An aspartate on one of the target's strands, followed directly by a glycine and an alanine, was the most distinctive landmark of this site. The target was an RVT_3 domain-containing protein from Cephalotus follicularis, possibly a single domain of it, and the binder was an 84-residue minibinder. Every structure and binding effect described here was predicted by computation, and none was measured.

Target sequence: MPGEGKLNYDGAVYRNGSCSEAGWVFRDCEDVFIAATNLRIVPQKDPPTTEALAIYYGILRGKRRGYHCLIVESDAWVIVEAIKNSDPCAAAYGNIIDDIRELKMEFEICVFRYISKEDNNLAHITTSFVKESIVE

Starting binder sequence: LNEERELEIAPEDGKIIFTVTSNETVALSYDLKEGTMYLIKPNGEEIELTKEQIKEFKRKMREIMEKGGFDFSIIIDFILSLAQ

Predicted structure:
Amino acid sequence: MPGEGKLNYDGAVYRNGSCSEAGWVFRDCEDVFIAATNLRIVPQKDPPTTEALAIYYGILRGKRRGYHCLIVESDAWVIVEAIKNSDPCAAAYGNIIDDIRELKMEFEICVFRYISKEDNNLAHITTSFVKESIVE
Amino acid sequence: LNEERELEIAPEDGKIIFTVTSNETVALSYDLKEGTMYLIKPNGEEIELTKEQIKEFKRKMREIMEKGGFDFSIIIDFILSLAQ
Repeated sequence: MPGEGKLNYDGAVYRNGSCSEAGWVFRDCEDVFIAATNLRIVPQKDPPTTEALAIYYGILRGKRRGYHCLIVESDAWVIVEAIKNSDPCAAAYGNIIDDIRELKMEFEICVFRYISKEDNNLAHITTSFVKESIVE
Repeated sequence: LNEERELEIAPEDGKIIFTVTSNETVALSYDLKEGTMYLIKPNGEEIELTKEQIKEFKRKMREIMEKGGFDFSIIIDFILSLAQ
């Protein structure tokens, strides 16, 4: 359990914004909340680049938390397939994909699981935890 | 506001810790049992929040929840302002 984690990530690009946002929620295998983190990314990146950075920083945070087994839940089919494929990625975010592939090798197990966008609501997960914990 | 800032929200031993990391690290602790909050300054000094400050924190958390996104800038700014 301390060496095992489940990661949900998301990236957001705001219309008229100067930055991108990335967010992460860590839970154990029984979906018990461990932590949530968010980070502003400056300057603003396009949506697929923001998503790739979110994956990279999320897995990096998992490594720093001491996980040796990490399940990454993702609603981003294209980027997950690019990570799984050993062929060079020609997309603008290809260097980030390379960095993710290298980082994955530092884990005993680091796997991606597809989930629906509806099930990947980091704001809901985080605010539900805070609301449930802080009585109003 | 354009500089990278990190917020972490995590439970810790009967509390919820809101940690903001930028140039320095500042945190708020919320005691789940007592309902009290402390600001933890970069130098380690702890300052108990007034009831009015706790009420304002909760109002800002409700605002984030009503927006439905994961933009926590309002809470980050609040925490940083307490430390000044």

That aspartate, target D10, belonged to a patch with G11, A12, E21, A22 and G23, against which binder F70 rested. The binder's first strand paired with the target's, joining binder L7 and I9 to target N38 and A36 by backbone hydrogen bonds. Other binder side chains covered the target's C-terminal helix and tail. Each design was made from the best one so far, called the reference, and compared with it. Swaps always refer to binder residues.

## Design 1

Here L32I/F72Y was predicted to keep binding steady. Both swaps lay in binder loops. I32 packed against target S133 as the leucine had, while Y72 stayed on target N38 but lost the phenylalanine's contact with T126. Both preserved the general size and character of the side chain, which may explain the tolerance. The starting design remained the reference.

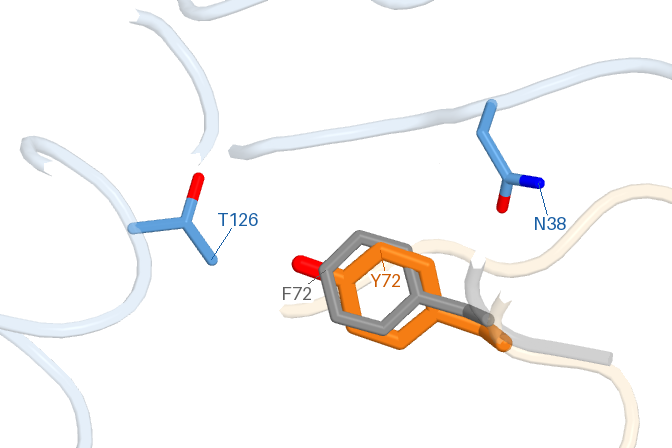
F72Y is shown near target N38 and T126, with the old side chain in gray, the new one in orange and target residues in blue. Dashes in these pictures mark polar contacts in a single prediction; the text goes by what most predictions agree on, which may be fewer bonds.

## Design 2

Predicted binding by the P11I variant resembled that of the reference. P11, in the binder's first strand, had packed on target F33 and F129. Isoleucine kept F129, exchanged F33 for I34 and formed a backbone hydrogen bond with I34, as an amino acid with a free amide hydrogen can. Meanwhile, binder F70 left target D10 and A12 for N38. Gains and losses may have cancelled, and the swap was not kept.

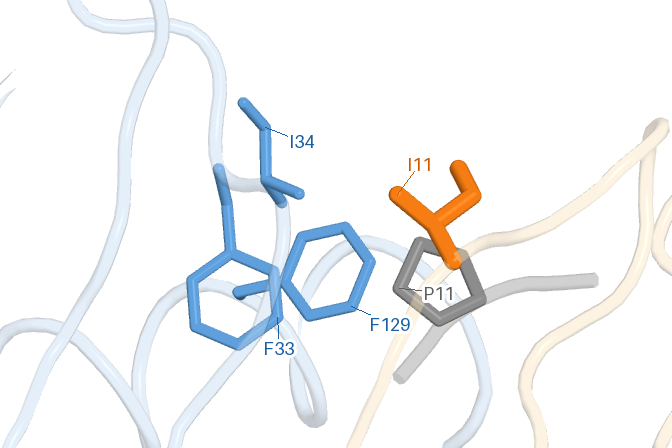
P11I is shown with target F33, I34 and F129.

## Design 3

F72Y on its own was probably a neutral change for predicted binding. The loop residue again held target N38 and let go of T126. The added hydroxyl made no evident hydrogen bond to the target, and the reference stood.

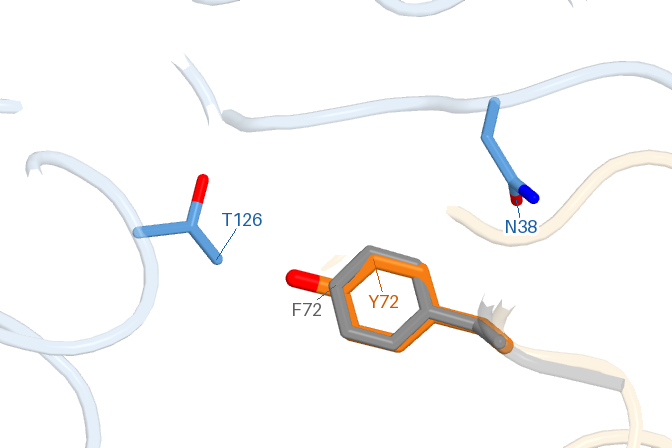
F72Y is shown beside target N38 and T126.

## Design 4

The E4Y/E8R variant looked, in the prediction, like a worse binder than the reference. Both swaps were in the first strand. E4 had only grazed the target, whereas Y4 packed on target L39. E8 had formed a salt bridge with target R65; R8 lay on T37 and brought a positive charge close to that arginine. Binder F18 also gained contact with target V130. Charge repulsion was a plausible cause, although this pair alone could not separate the swaps. Both were dropped.

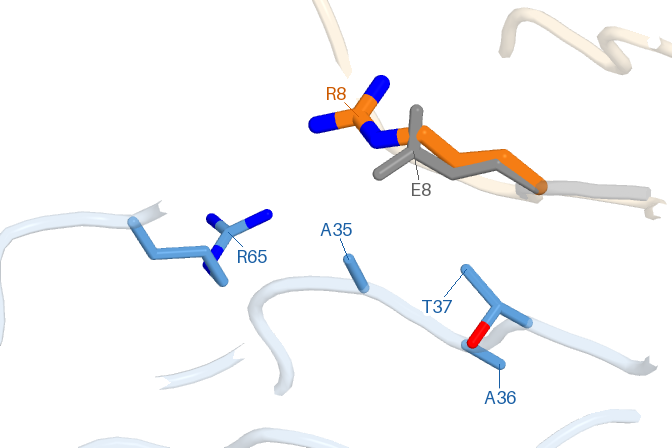
E8R is shown with target A35, A36, T37 and R65.

## Design 5

With P11I/K58I in place, the binder was expected to bind the target about as well as before. I11 contacted only target F129. In the first helix, I58 retained packing on target I134 but could not make the lysine's hydrogen bond to the V135 backbone. Elsewhere, binder E3 and F18 gained target L39 and V130, respectively, and binder I16 lost I134. The lysine's hydrogen bond seemed dispensable in this combination, and neither swap was retained.

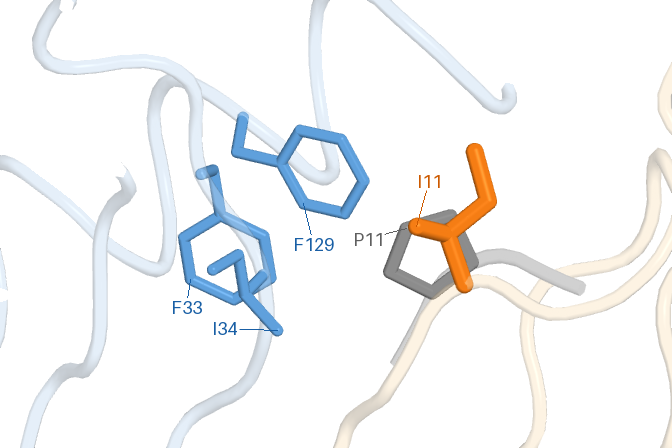
P11I is shown near target F33, I34 and F129.

## Design 6

Carrying F18Y, the binder was predicted to bind much like the reference. This second-strand residue gave up packing on target I134, and the tyrosine hydrogen-bonded to S133. Binder I16 and Y30 also left I134, gaining V130 and S133, respectively, while contact with target T37 passed from binder E6 to E8. The new polar contact may simply have offset the lost nonpolar ones. The reference was unchanged.

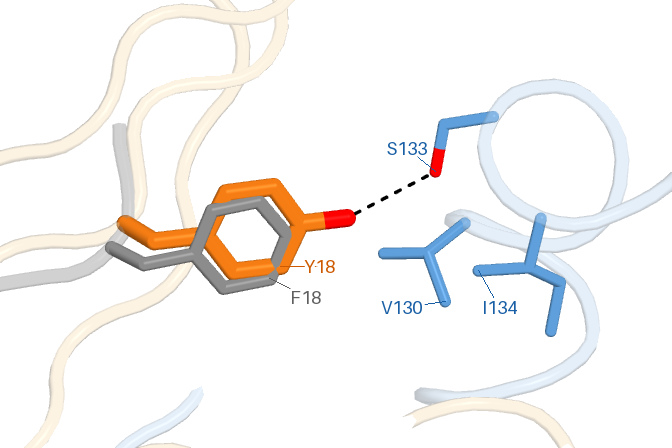
F18Y is shown with target V130, S133 and I134.

## Design 7

Here E6Q/D71L left predicted binding about level. Q6, in the first strand, still packed on target T37 and met R61 through a hydrogen bond instead of a salt bridge. In the loop, L71 removed a negative charge near target E21 and packed on Y14. A weaker interaction at one position could have masked a gain at the other, or both swaps could have been neutral. Neither was carried forward.

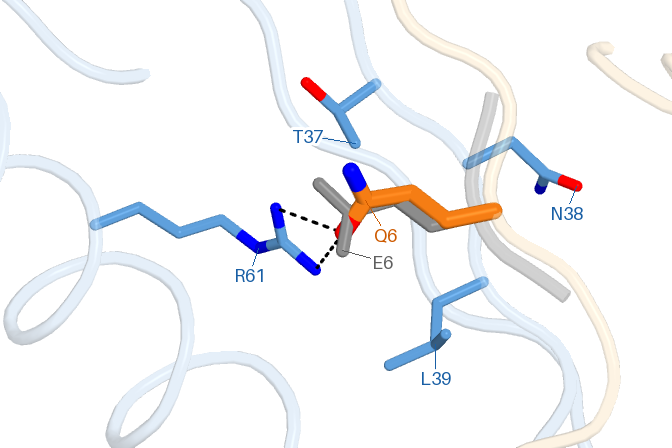
E6Q is shown with target T37, N38, L39 and R61.

## Design 8

Computed binding by the R62K variant was close to that of the reference. Arginine and lysine at this first-helix position both only brushed target E136. With the charge preserved and little contact at stake, there was probably little to alter, and R62 stayed.

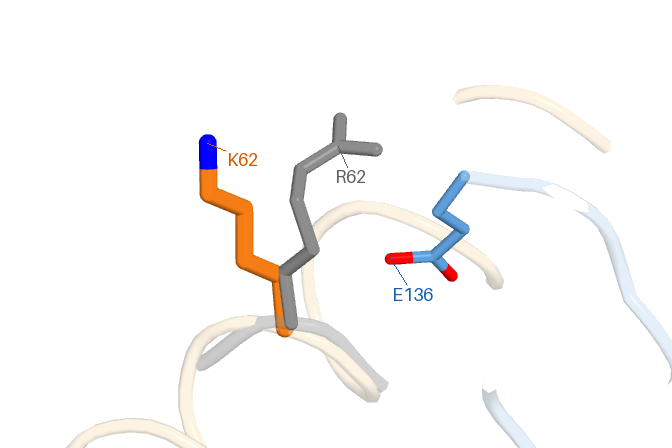
R62K is shown near target E136.

## Design 9

P11V was likely a neutral swap in terms of predicted binding. Valine kept the proline's packing on target F33 and F129 and added a backbone hydrogen bond to I34. Binder F70 lost target D10 and A12, and binder D71 moved away from target E21. As with isoleucine, extending the strand pairing brought no net benefit, so proline remained.

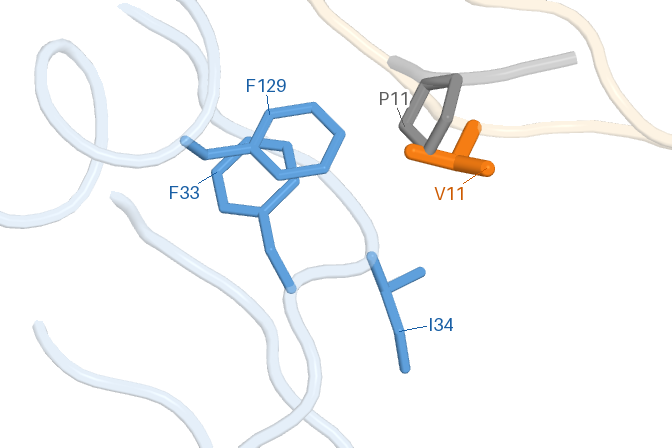
P11V is shown with target F33, I34 and F129.

## Design 10

The A10P variant looked like a far worse binder than the reference in the prediction. A10 had packed on target A35, but with proline the complex could not be modelled with confidence, leaving no new contacts to interpret. Proline restricts the backbone and lacks an amide hydrogen. Although accepted at position 11, it probably disturbed the strand here, immediately beside the pairing of binder I9 with target A36. It was discarded.

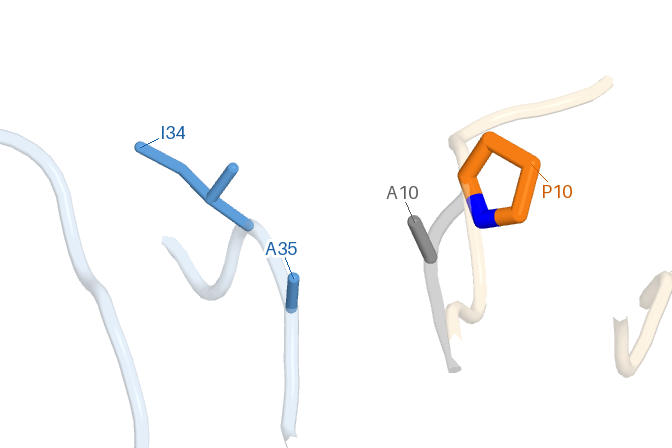
A10P is shown with target I34 and A35.

## Design 11

With E8D in place, modelled binding was essentially the same. The shorter acid preserved the salt bridge with target R65 and added a hydrogen bond to T37, while binder F70 lost target D10 and A12. Set beside the design containing E8R, this suggested that charge mattered more than length at this strand position. E8 was retained.

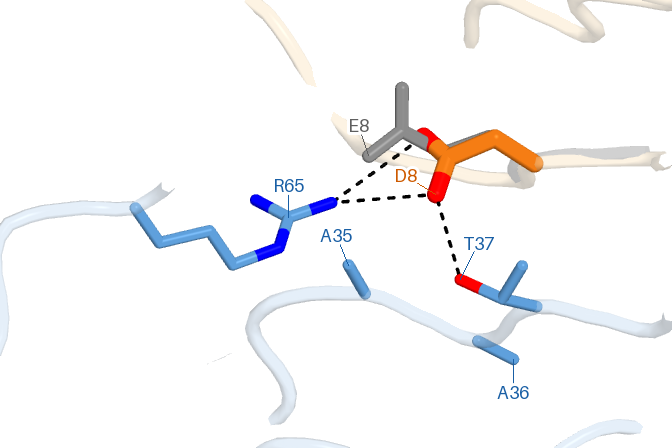
E8D is shown with target A35, A36, T37 and R65.

## Design 12

Carrying E6D, the binder was predicted to bind worse than the reference. Aspartate kept the salt bridge with target R61 but no longer packed on T37. Binder E8 took up contact with T37, and binder A10 lost target A35. Since the equally long glutamine had been tolerated alongside D71L, reach appeared more important than charge at position 6. The swap was rejected.

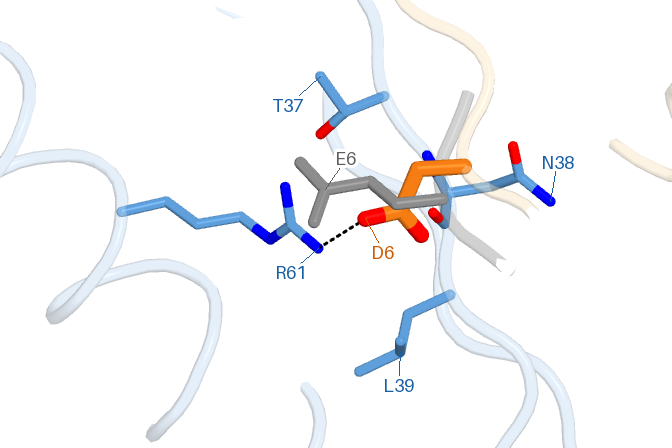
E6D is shown with target T37, N38, L39 and R61.

## Design 13

Here E4Y alone made no clear difference to predicted binding. The tyrosine packed on target L39, where glutamate had made only glancing contact, but was not kept. Its neutrality pointed to E8R, with its positive charge beside target R65, as the likely source of the loss in design 4.

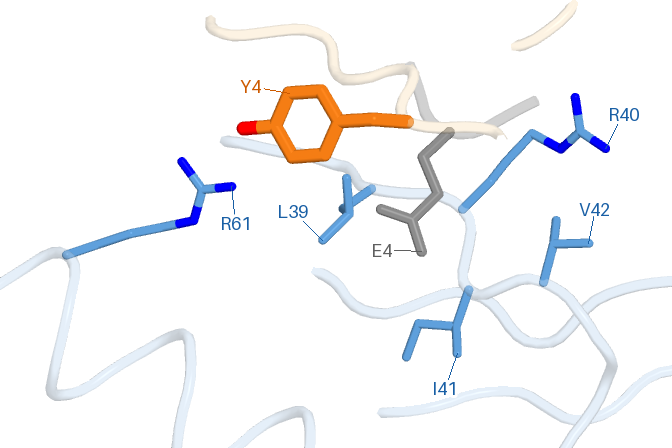
E4Y is shown with target L39, R40, I41, V42 and R61.

## Design 14

Predicted binding by the L32I variant roughly matched that of the reference. Leucine had packed on target S133, whereas isoleucine scarcely reached it this time. This loop contact apparently contributed little, and the starting design was still the reference.

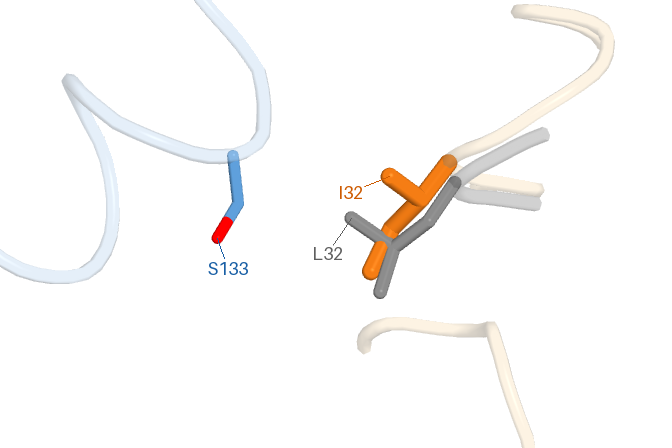
L32I is shown beside target S133.

## Design 15

F70L probably made a better binder, according to the prediction. Leucine kept the loop's packing on target D10, G11, A12, E21 and A22, and exchanged G23 for L122. Its backbone also hydrogen-bonded to target Y14 and N38. Elsewhere, binder F18 gained target V130 and binder I64 gained T127. A smaller, more flexible nonpolar side chain may have let the loop and its surroundings settle more closely. This design became the reference.

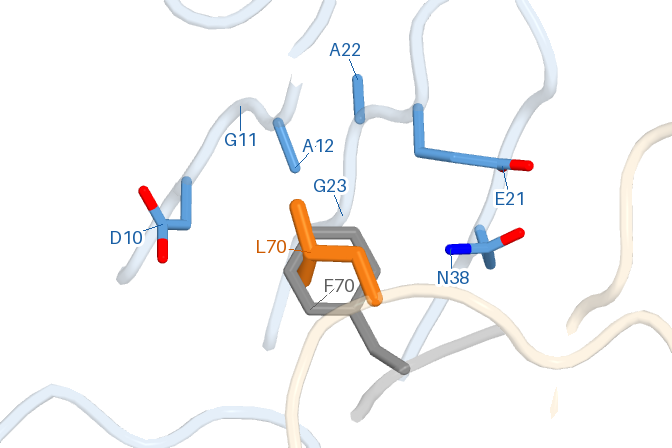
F70L is shown with target D10, G11, A12, E21, A22, G23 and N38.

## Design 16

The F72Y variant, now built on F70L, looked like neither a better nor a worse binder in the prediction. F72 had packed on target N38, A123 and T126, and tyrosine kept only N38. The recently gained contacts of binder F18 and I64 also disappeared. The contacts did not explain why these losses cost so little. The swap was not adopted.

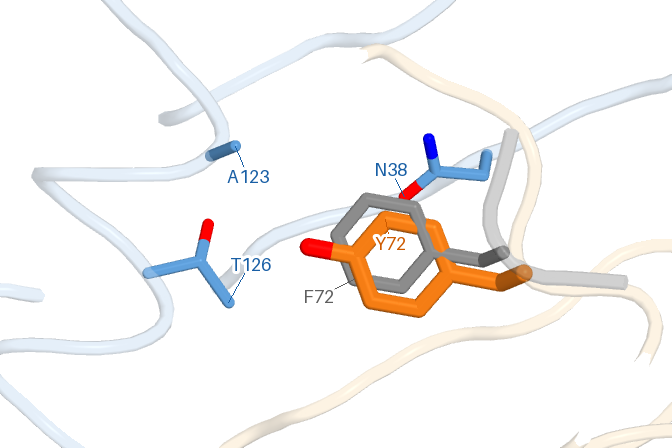
F72Y is shown with target N38, A123 and T126.

## Design 17

With L70V in place, the binder was expected to bind the target worse. Valine lost the leucine's packing and backbone hydrogen bonds, and merely grazed target Y14 and A123. Binder F18, I64 and F72 also lost target V130, T127 and T126, respectively. Valine, short and branched next to the backbone, probably could not reach the patch that both phenylalanine and leucine had covered. L70 stayed.

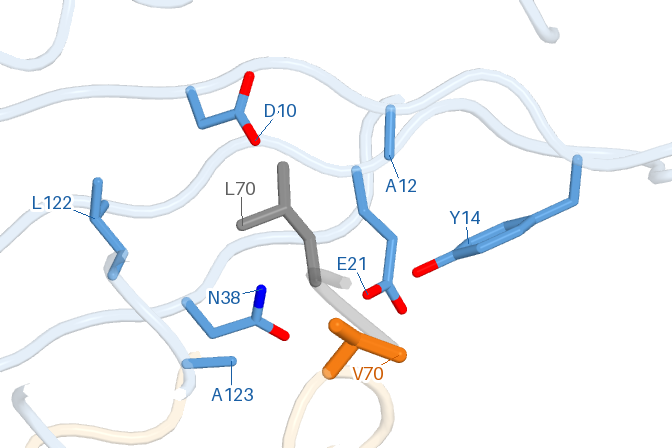
L70V is shown with target D10, A12, Y14, E21, N38, L122 and A123.

## Design 18

Carrying M65E, the binder was predicted to bind better than the reference. M65, in the first helix, had packed on target T127 and K131. Glutamate kept the T127 packing and formed a salt bridge with K131. It probably suited this spot because it had enough length to lie against the threonine and a charge complementary to the lysine. The new reference carried M65E/F70L.

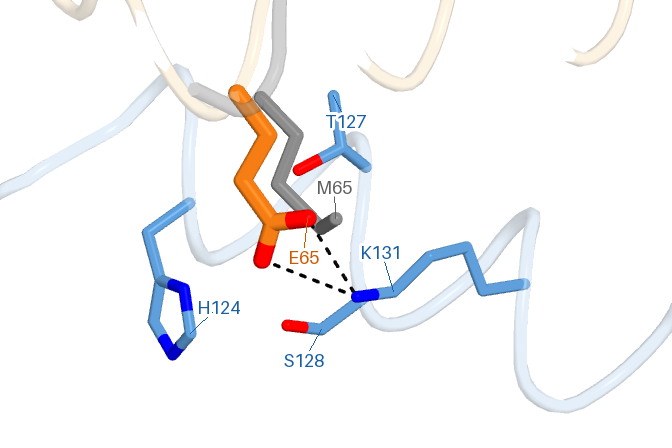
M65E is shown with target H124, T127, S128 and K131.

## Design 19

Here F72Y/L80K raised predicted binding. Y72 again kept target N38 and lost A123 and T126. Position 80, in the second helix, had no persistent target contact as either leucine or lysine, but binder S73 gained a hydrogen bond to target R40. F72Y had been neutral on earlier references and L80K was never tested alone, so the gain could not be assigned to either. An indirect effect on the second helix was possible. Both swaps were kept.

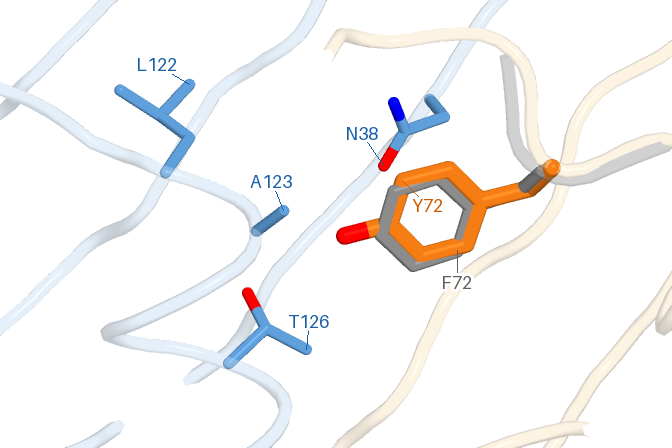
F72Y is shown with target N38, L122, A123 and T126.

## The final design and the target's preferences

The best design overall carried M65E/F70L/F72Y/L80K. It was predicted to bind far better than the starting design, and its interface was modelled with confidence.

Final binder sequence: LNEERELEIAPEDGKIIFTVTSNETVALSYDLKEGTMYLIKPNGEEIELTKEQIKEFKRKMREIEEKGGLDYSIIIDFIKSLAQ

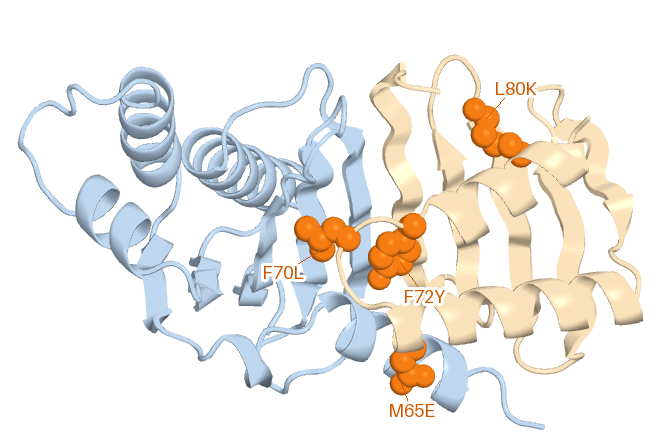
The final complex is shown with the target in pale blue, the binder in pale orange and the side chains that differ from the start as orange spheres.

The predictions favored an intact first strand, with binder R5, L7 and I9 paired to the backbone of target R40, N38 and A36. Along it, they favored a glutamate-length side chain at position 6, lying on target T37 and reaching R61, and an acid of either length at position 8, facing target R65. Alanine suited position 10, while position 11 accepted proline, valine or isoleucine against target F129.

At binder position 70, leucine was preferred over phenylalanine and valine for the patch around target D10. Glutamate was favored at position 65, opposite target K131. Binder I16, F18, Y30, M61 and I64 supplied largely nonpolar cover for the target's C-terminal helix and tail. Position 72 accepted either aromatic residue tried against target N38, with tyrosine favored only in company with K80. The swaps tried at positions 4, 32 and 62 made little difference on their own.

The predictions argued most strongly against proline at binder position 10. They also disfavored shortening the side chain to aspartate at position 6 or to valine at position 70 and, by inference, placing a positive charge at position 8 beside target R65.